Researcher: The target is a divergent 4Fe-4S mono-cluster domain-containing protein from Actinomycetes.

Its sequence is: MSDQDPIKEYPTDGVVVTWEPGRCRHARECVRGLPQVFDPQRRPWIDADAATAEDLVRVIDRCPSYALGYRTADGRARVAPTD

The starting minibinder is: SRRNRGLALMRATLIEIRDRARVVRGISAAARQFLISFAQMLIRALEHEPFDSDDDIDELIFRFEFMSDESARLSPELHRIAAAHEEHIIRRLQ

This is the structural model for those sequences.
Amino acid sequence: MSDQDPIKEYPTDGVVVTWEPGRCRHARECVRGLPQVFDPQRRPWIDADAATAEDLVRVIDRCPSYALGYRTADGRARVAPTD
Amino acid sequence: SRRNRGLALMRATLIEIRDRARVVRGISAAARQFLISFAQMLIRALEHEPFDSDDDIDELIFRFEFMSDESARLSPELHRIAAAHEEHIIRRLQ
């Protein structure tokens, strides 16, 4: 991975969704799980307000690449491993 | 400019995918319509929308890569077309 790839943040009331474009090219699990949130035919393709924090956590946990992540208000996090 | 050449190559590649998706064998009618619609949406975006910021370019690359992966899942011929230029497209946009 490039050591300068940005991480984008999508804050909501209960969770901040993160996306690191350089890590992931295949967001199929997220598109399948929450198509109202993750829609590749839309610009922008992520609408984090379209689902609950708990649904976001559940679906993002199924995406193995760590390109998508989160930080919840109650302290849970999914963060890409450091190189 | 280098970015403009990358956008032009992406557009040309998408046109080729769209046109071949109309005729390739071995995919369902629903899969065919999905590939044609997705490619056409990106072609229209490239023709009519600005891609001025790094965020716009990053998202465009993601959407093109998603199209390439869906093409690979559905048809080896369409995957070959998408993959032939993918690295050159991305390098020119970055």

Modeller: All the structures and binding outcomes we discuss are computed, and none is measured.

Researcher: My claim is that F34Y, written F34->Y, makes a better binder than the start. Agree or disagree?

Modeller: Agree, it is predicted to bind better and becomes the current lead. In the binder's second helix, F34 only grazes target Q41, while tyrosine also brushes target R28. On the third helix, binder F62 and F66 gain packing against target H26, and F66 against R28, although binder D58 leaves target P21 and F62 leaves target A27. The benefit may come from this resettling more than from the added hydroxyl's own contacts.

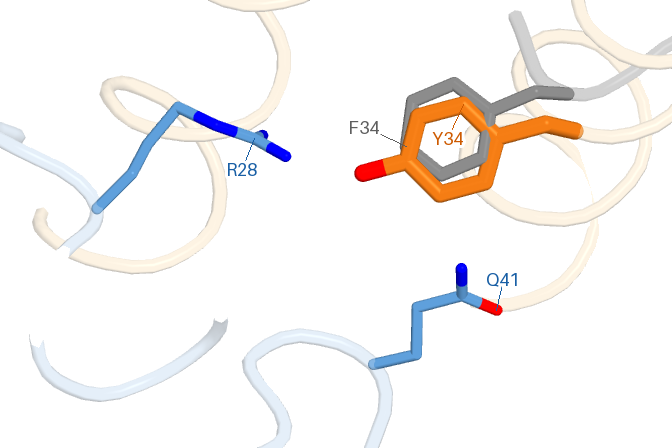
F34->Y beside target R28 and Q41, with the old side chain gray, the new one orange and target residues blue. Only one of the repeated predictions is pictured each time, with dashes for its possible hydrogen bonds; some don't hold up in repeat predictions, and the text doesn't count them.

Researcher: Does the F38->I design lose affinity for the target?

Modeller: Yes, the predicted loss is large. Binder F38, in the second helix, rests against target P40 and Q41, and with isoleucine the binder cannot be placed reliably. A shorter, branched side chain probably cannot cover this loop as the flat ring does.

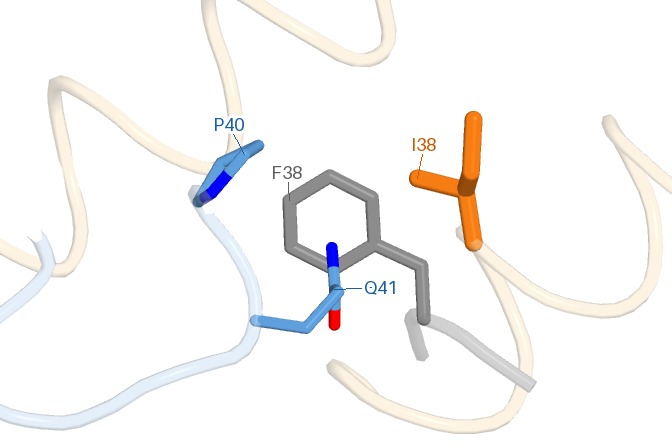
F38->I with target P40 and Q41.

Researcher: Could D69->G boost binding?

Modeller: No, it is expected to reduce binding. Binder D69, in the third helix, lies against target H26 and hydrogen-bonds to it, whereas glycine makes no lasting contact. Removing the side chain may also make the helix less stable.

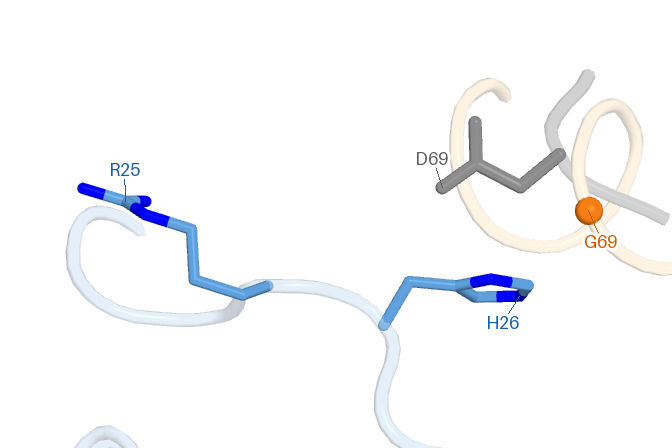
D69->G near target R25 and H26.

Researcher: Would F62->Y make a stronger or a weaker candidate?

Modeller: Far weaker, by the prediction. Binder F62 nestles among target W19, C24, H26, P40 and W45, and the tyrosine design has no dependable docking arrangement. My inference is that this largely nonpolar pocket lacks the room or a hydrogen-bond partner for a hydroxyl.

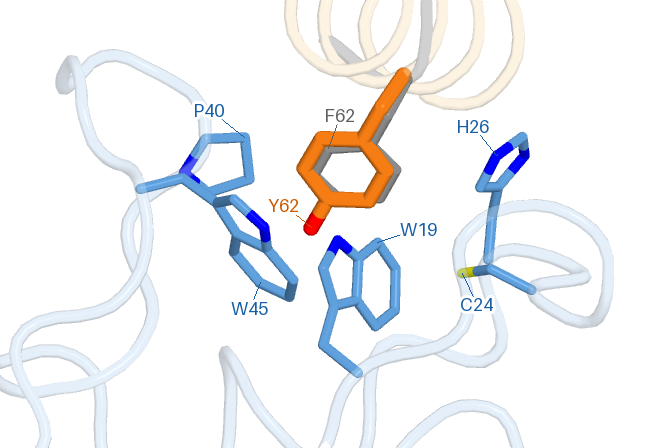
F62->Y laid onto the earlier design's pose, among target W19, C24, H26, P40 and W45.

Researcher: I claim D69->S binds better than the current lead. Do you agree?

Modeller: I disagree; it is predicted to be about equal, so D69 stays. Serine still packs against target H26, but the hydrogen bond goes, as does binder F62's packing on that histidine. Taken with glycine, this suggests that having a side chain against H26 matters more than the charge or the hydrogen bond.

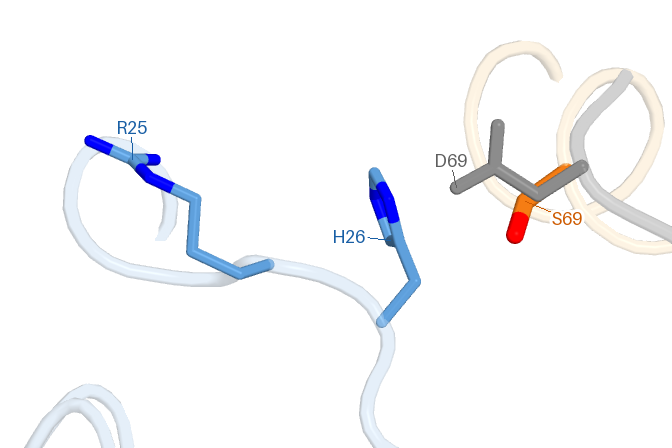
D69->S near target R25 and H26.

Researcher: Does F51->Q/E59->K cost affinity?

Modeller: Yes, modelled affinity drops steeply. In the current lead, the binder's loop residue F51 leans on target R43, while its third-helix E59 packs against target P44 and W45 and hydrogen-bonds to the W45 backbone. The variant's placement is uncertain. Lysine cannot accept a hydrogen bond as glutamate does, and glutamine gives up the ring, so either substitution could be responsible.

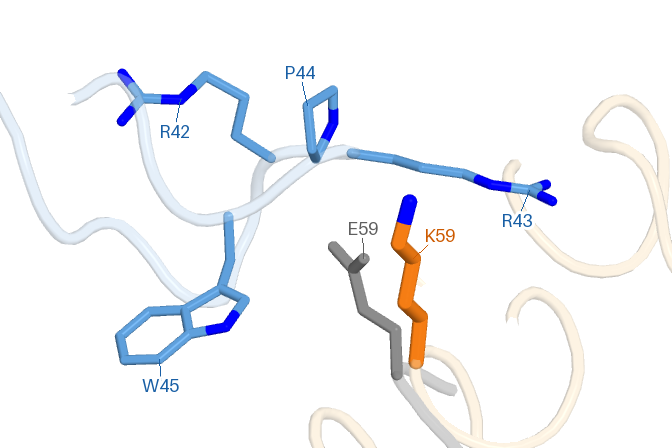
E59->K laid onto the earlier design's pose, with target R42, R43, P44 and W45.

Researcher: Could D55->S strengthen the binder's hold?

Modeller: No, it is predicted to weaken it. Binder D55, early in the third helix, forms a salt bridge with K8 on a target strand. Neutral serine cannot supply that charge pairing, a plausible cause, though the resulting pose is too uncertain to read.

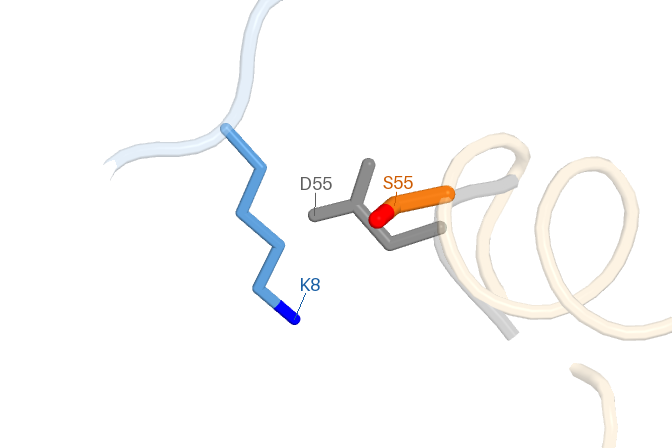
D55->S beside target K8.

Researcher: Is the A45->S design a stronger or a weaker candidate?

Modeller: Stronger, the prediction suggests, and it joins Y34 in the current lead. Binder A45, in the second helix, has no consistent target contact, and serine only skims target R43. However, binder R63 on the third helix now hydrogen-bonds to the backbone of target Q41 and R42 and packs against R43. The gain may therefore be indirect.

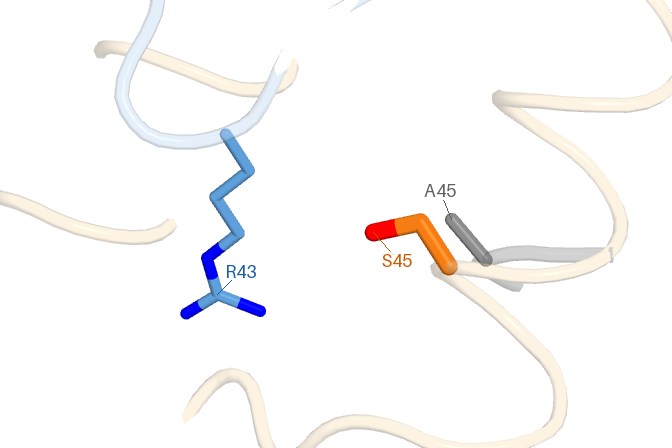
A45->S beside target R43.

Researcher: Suppose I say E70->V improves on the current lead. Agree or disagree?

Modeller: Disagree; computed binding is far worse. Binder E70, in the third helix, makes a salt bridge with target R28, while valine finds no stable partner. Binder R63 also loses its newly gained contacts with target Q41, R42 and R43, so the bridge may help position the whole helix.

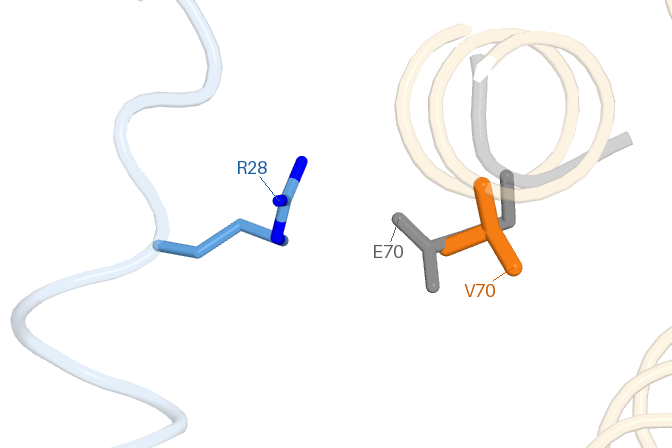
E70->V beside target R28.

Researcher: Does the M41->Q design lose affinity?

Modeller: No, it gains predicted affinity and becomes the current lead. Binder M41, in the second helix, hardly reaches the target's Q41, which happens to share its number. The new glutamine packs against that residue, and binder S37 gains a hydrogen bond to it. A close approach between the positive charges of binder R63 and target R43 also disappears. Any of these could contribute.

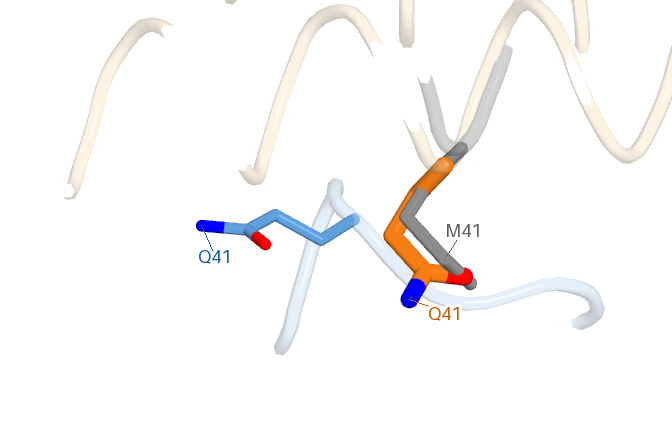
Binder M41->Q beside target Q41.

Researcher: Could D55->Y/E65->K boost binding?

Modeller: No, it is expected to reduce binding sharply. Binder Y55 lies against target P6, K8 and P21 but gives up aspartate's salt bridge to K8. Further along the third helix, K65 packs against target H26, which E65 only grazes. Meanwhile, binder E59 loses its packing on target P44 and its bond to the W45 backbone, and binder R63 stops packing on target P40. The added contacts apparently cannot offset these losses, though I cannot separate the two substitutions.

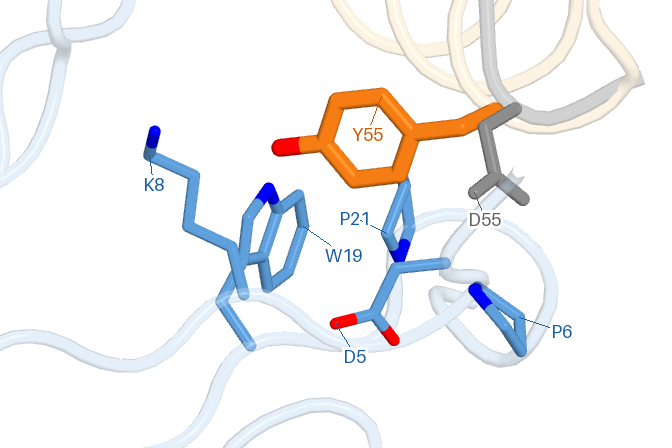
D55->Y with the old binder laid onto the new pose, near target D5, P6, K8, W19 and P21.

Researcher: Would R63->L/E70->D be stronger or weaker?

Modeller: Much weaker, as modelled. Binder R63 hydrogen-bonds to the backbone of target P40, Q41 and R42, and binder E70 pairs with target R28. With both replaced, no trustworthy pose emerges. Leucine's side chain cannot donate those bonds, and aspartate keeps the charge with less reach, so either or both may matter.

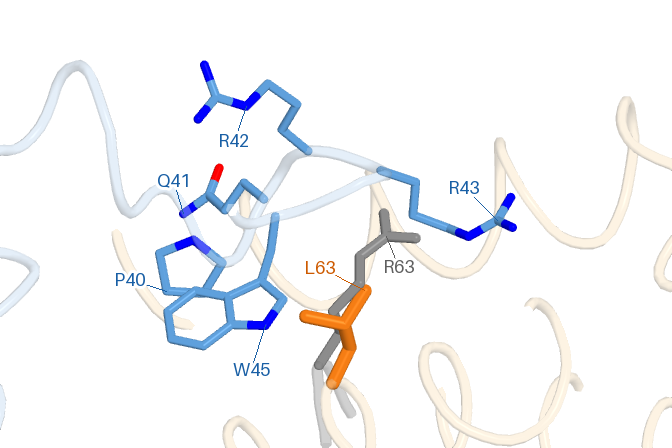
R63->L with target P40, Q41, R42, R43 and W45.

Researcher: My claim is that Q41->A/F51->L makes a better binder than the current lead. Do you agree?

Modeller: I agree, predicted binding improves, and both substitutions carry forward. Binder A41 still packs against target Q41, so that contact needs no long side chain. Binder L51 touches target R43 more lightly than phenylalanine does, and binder D56 gains packing against that arginine. Alanine may favor the helix, or leucine may let R43 settle toward D56, but neither is tested alone.

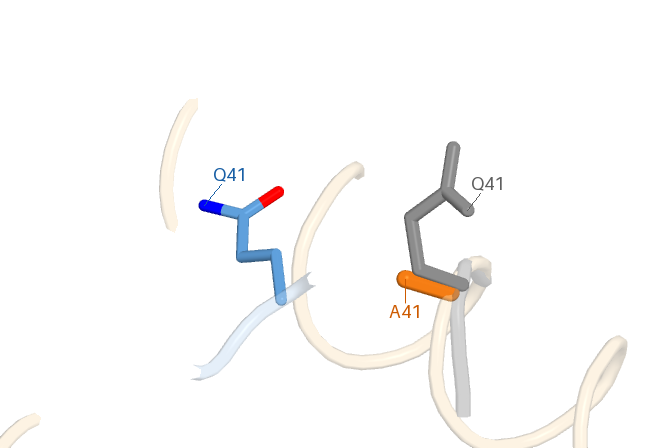
Binder Q41->A beside target Q41.

Researcher: Does L51->F/D55->S give up affinity?

Modeller: Yes, computed affinity falls. Binder F51 again rests on target R43, and binder D56 loses its packing there. Binder S55 hydrogen-bonds to target K8, which D55 only brushes in the current lead. The earlier result for D55->S alone suggests that the charge is useful, but the returning ring may share the blame.

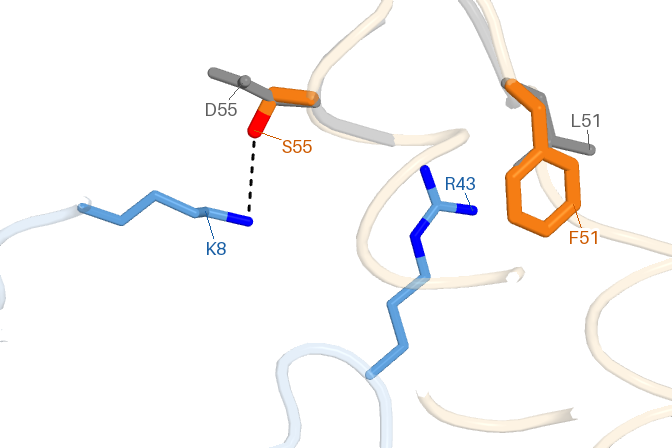
L51->F/D55->S with target K8 and R43.

Researcher: Could L51->V/R63->E tighten binding?

Modeller: No, binding is predicted to be far weaker. Valine, like leucine, just grazes target R43. Binder E63 still packs against target P40, but cannot donate arginine's hydrogen bonds to the loop backbone. Binder D56 and F62 lose packing on target R43 and P40 respectively, while binder S45 and E49 gain hydrogen bonds to R43. I suspect the loss of R63 most, although the pairing leaves that unproven.

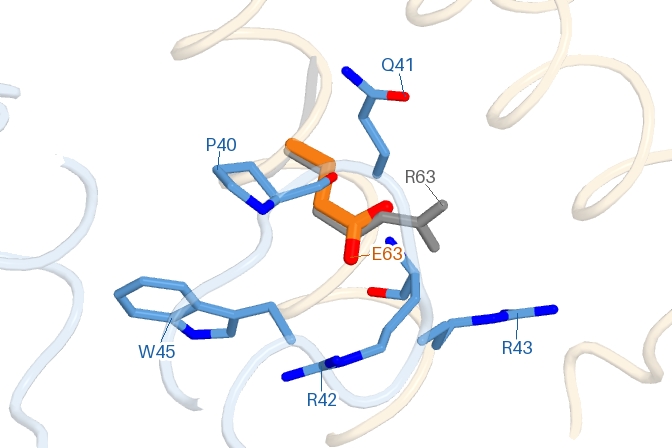
R63->E with target P40, Q41, R42, R43 and W45.

Researcher: Would L51->E give a stronger or a weaker candidate?

Modeller: Weaker, according to the prediction. Glutamate might seem a natural partner for target R43, but it loses even leucine's light touch, and neighboring binder P50 loses its backbone hydrogen bond to R43. A charge here may disturb the shape of the binder's loop.

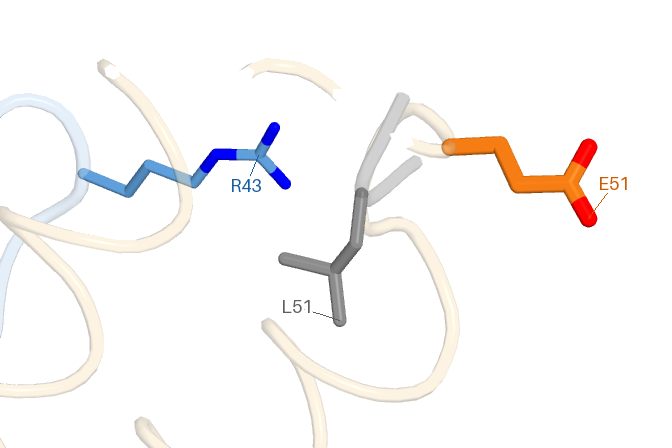
L51->E near target R43.

Researcher: Which design comes out best overall?

Modeller: The one carrying F34->Y/M41->A/A45->S/F51->L relative to the start. It is predicted to bind far better than the starting design, with a confidently modelled interface.

Its sequence is: SRRNRGLALMRATLIEIRDRARVVRGISAAARQYLISFAQALIRSLEHEPLDSDDDIDELIFRFEFMSDESARLSPELHRIAAAHEEHIIRRLQ

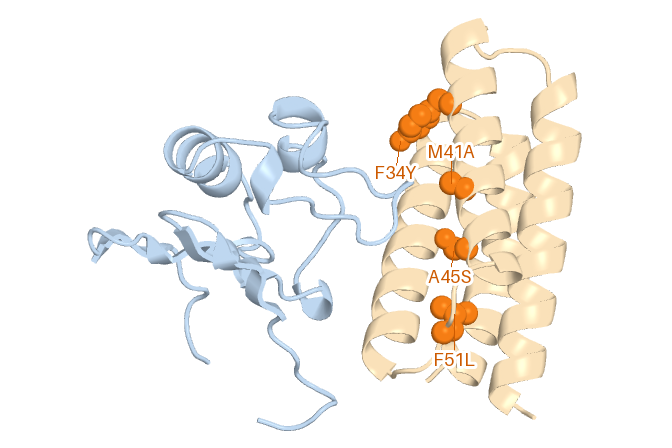
The whole final complex, with the target pale blue, the binder pale orange and side chains that differ from the start as orange spheres.

Researcher: What does this target want from a binder?

Modeller: The predictions favor an aromatic center: binder F38 against target P40 and Q41, F62 among target W19, C24, P40 and W45, and F66, never varied here, against target H26, R28, V31 and P40. Around it, they favor acidic residues facing the target's positive charges, with binder E70 at R28, E49 and D56 at R43, and D55 near K8. They also favor hydrogen bonds to the target's loop backbone, from binder E59 to W45 and from binder R63 to P40, Q41 and R42.

At the binder's edges, the preferred combination is tyrosine at 34, alanine at 41, serine at 45 and leucine at 51, while 69 accepts aspartate or serine against target H26. The predictions argue against isoleucine at 38, tyrosine at 62, glycine at 69, glutamate at 51 and removing the acids at 55 or 70. Replacing E59 or R63 also looks costly, though that evidence comes only from paired substitutions.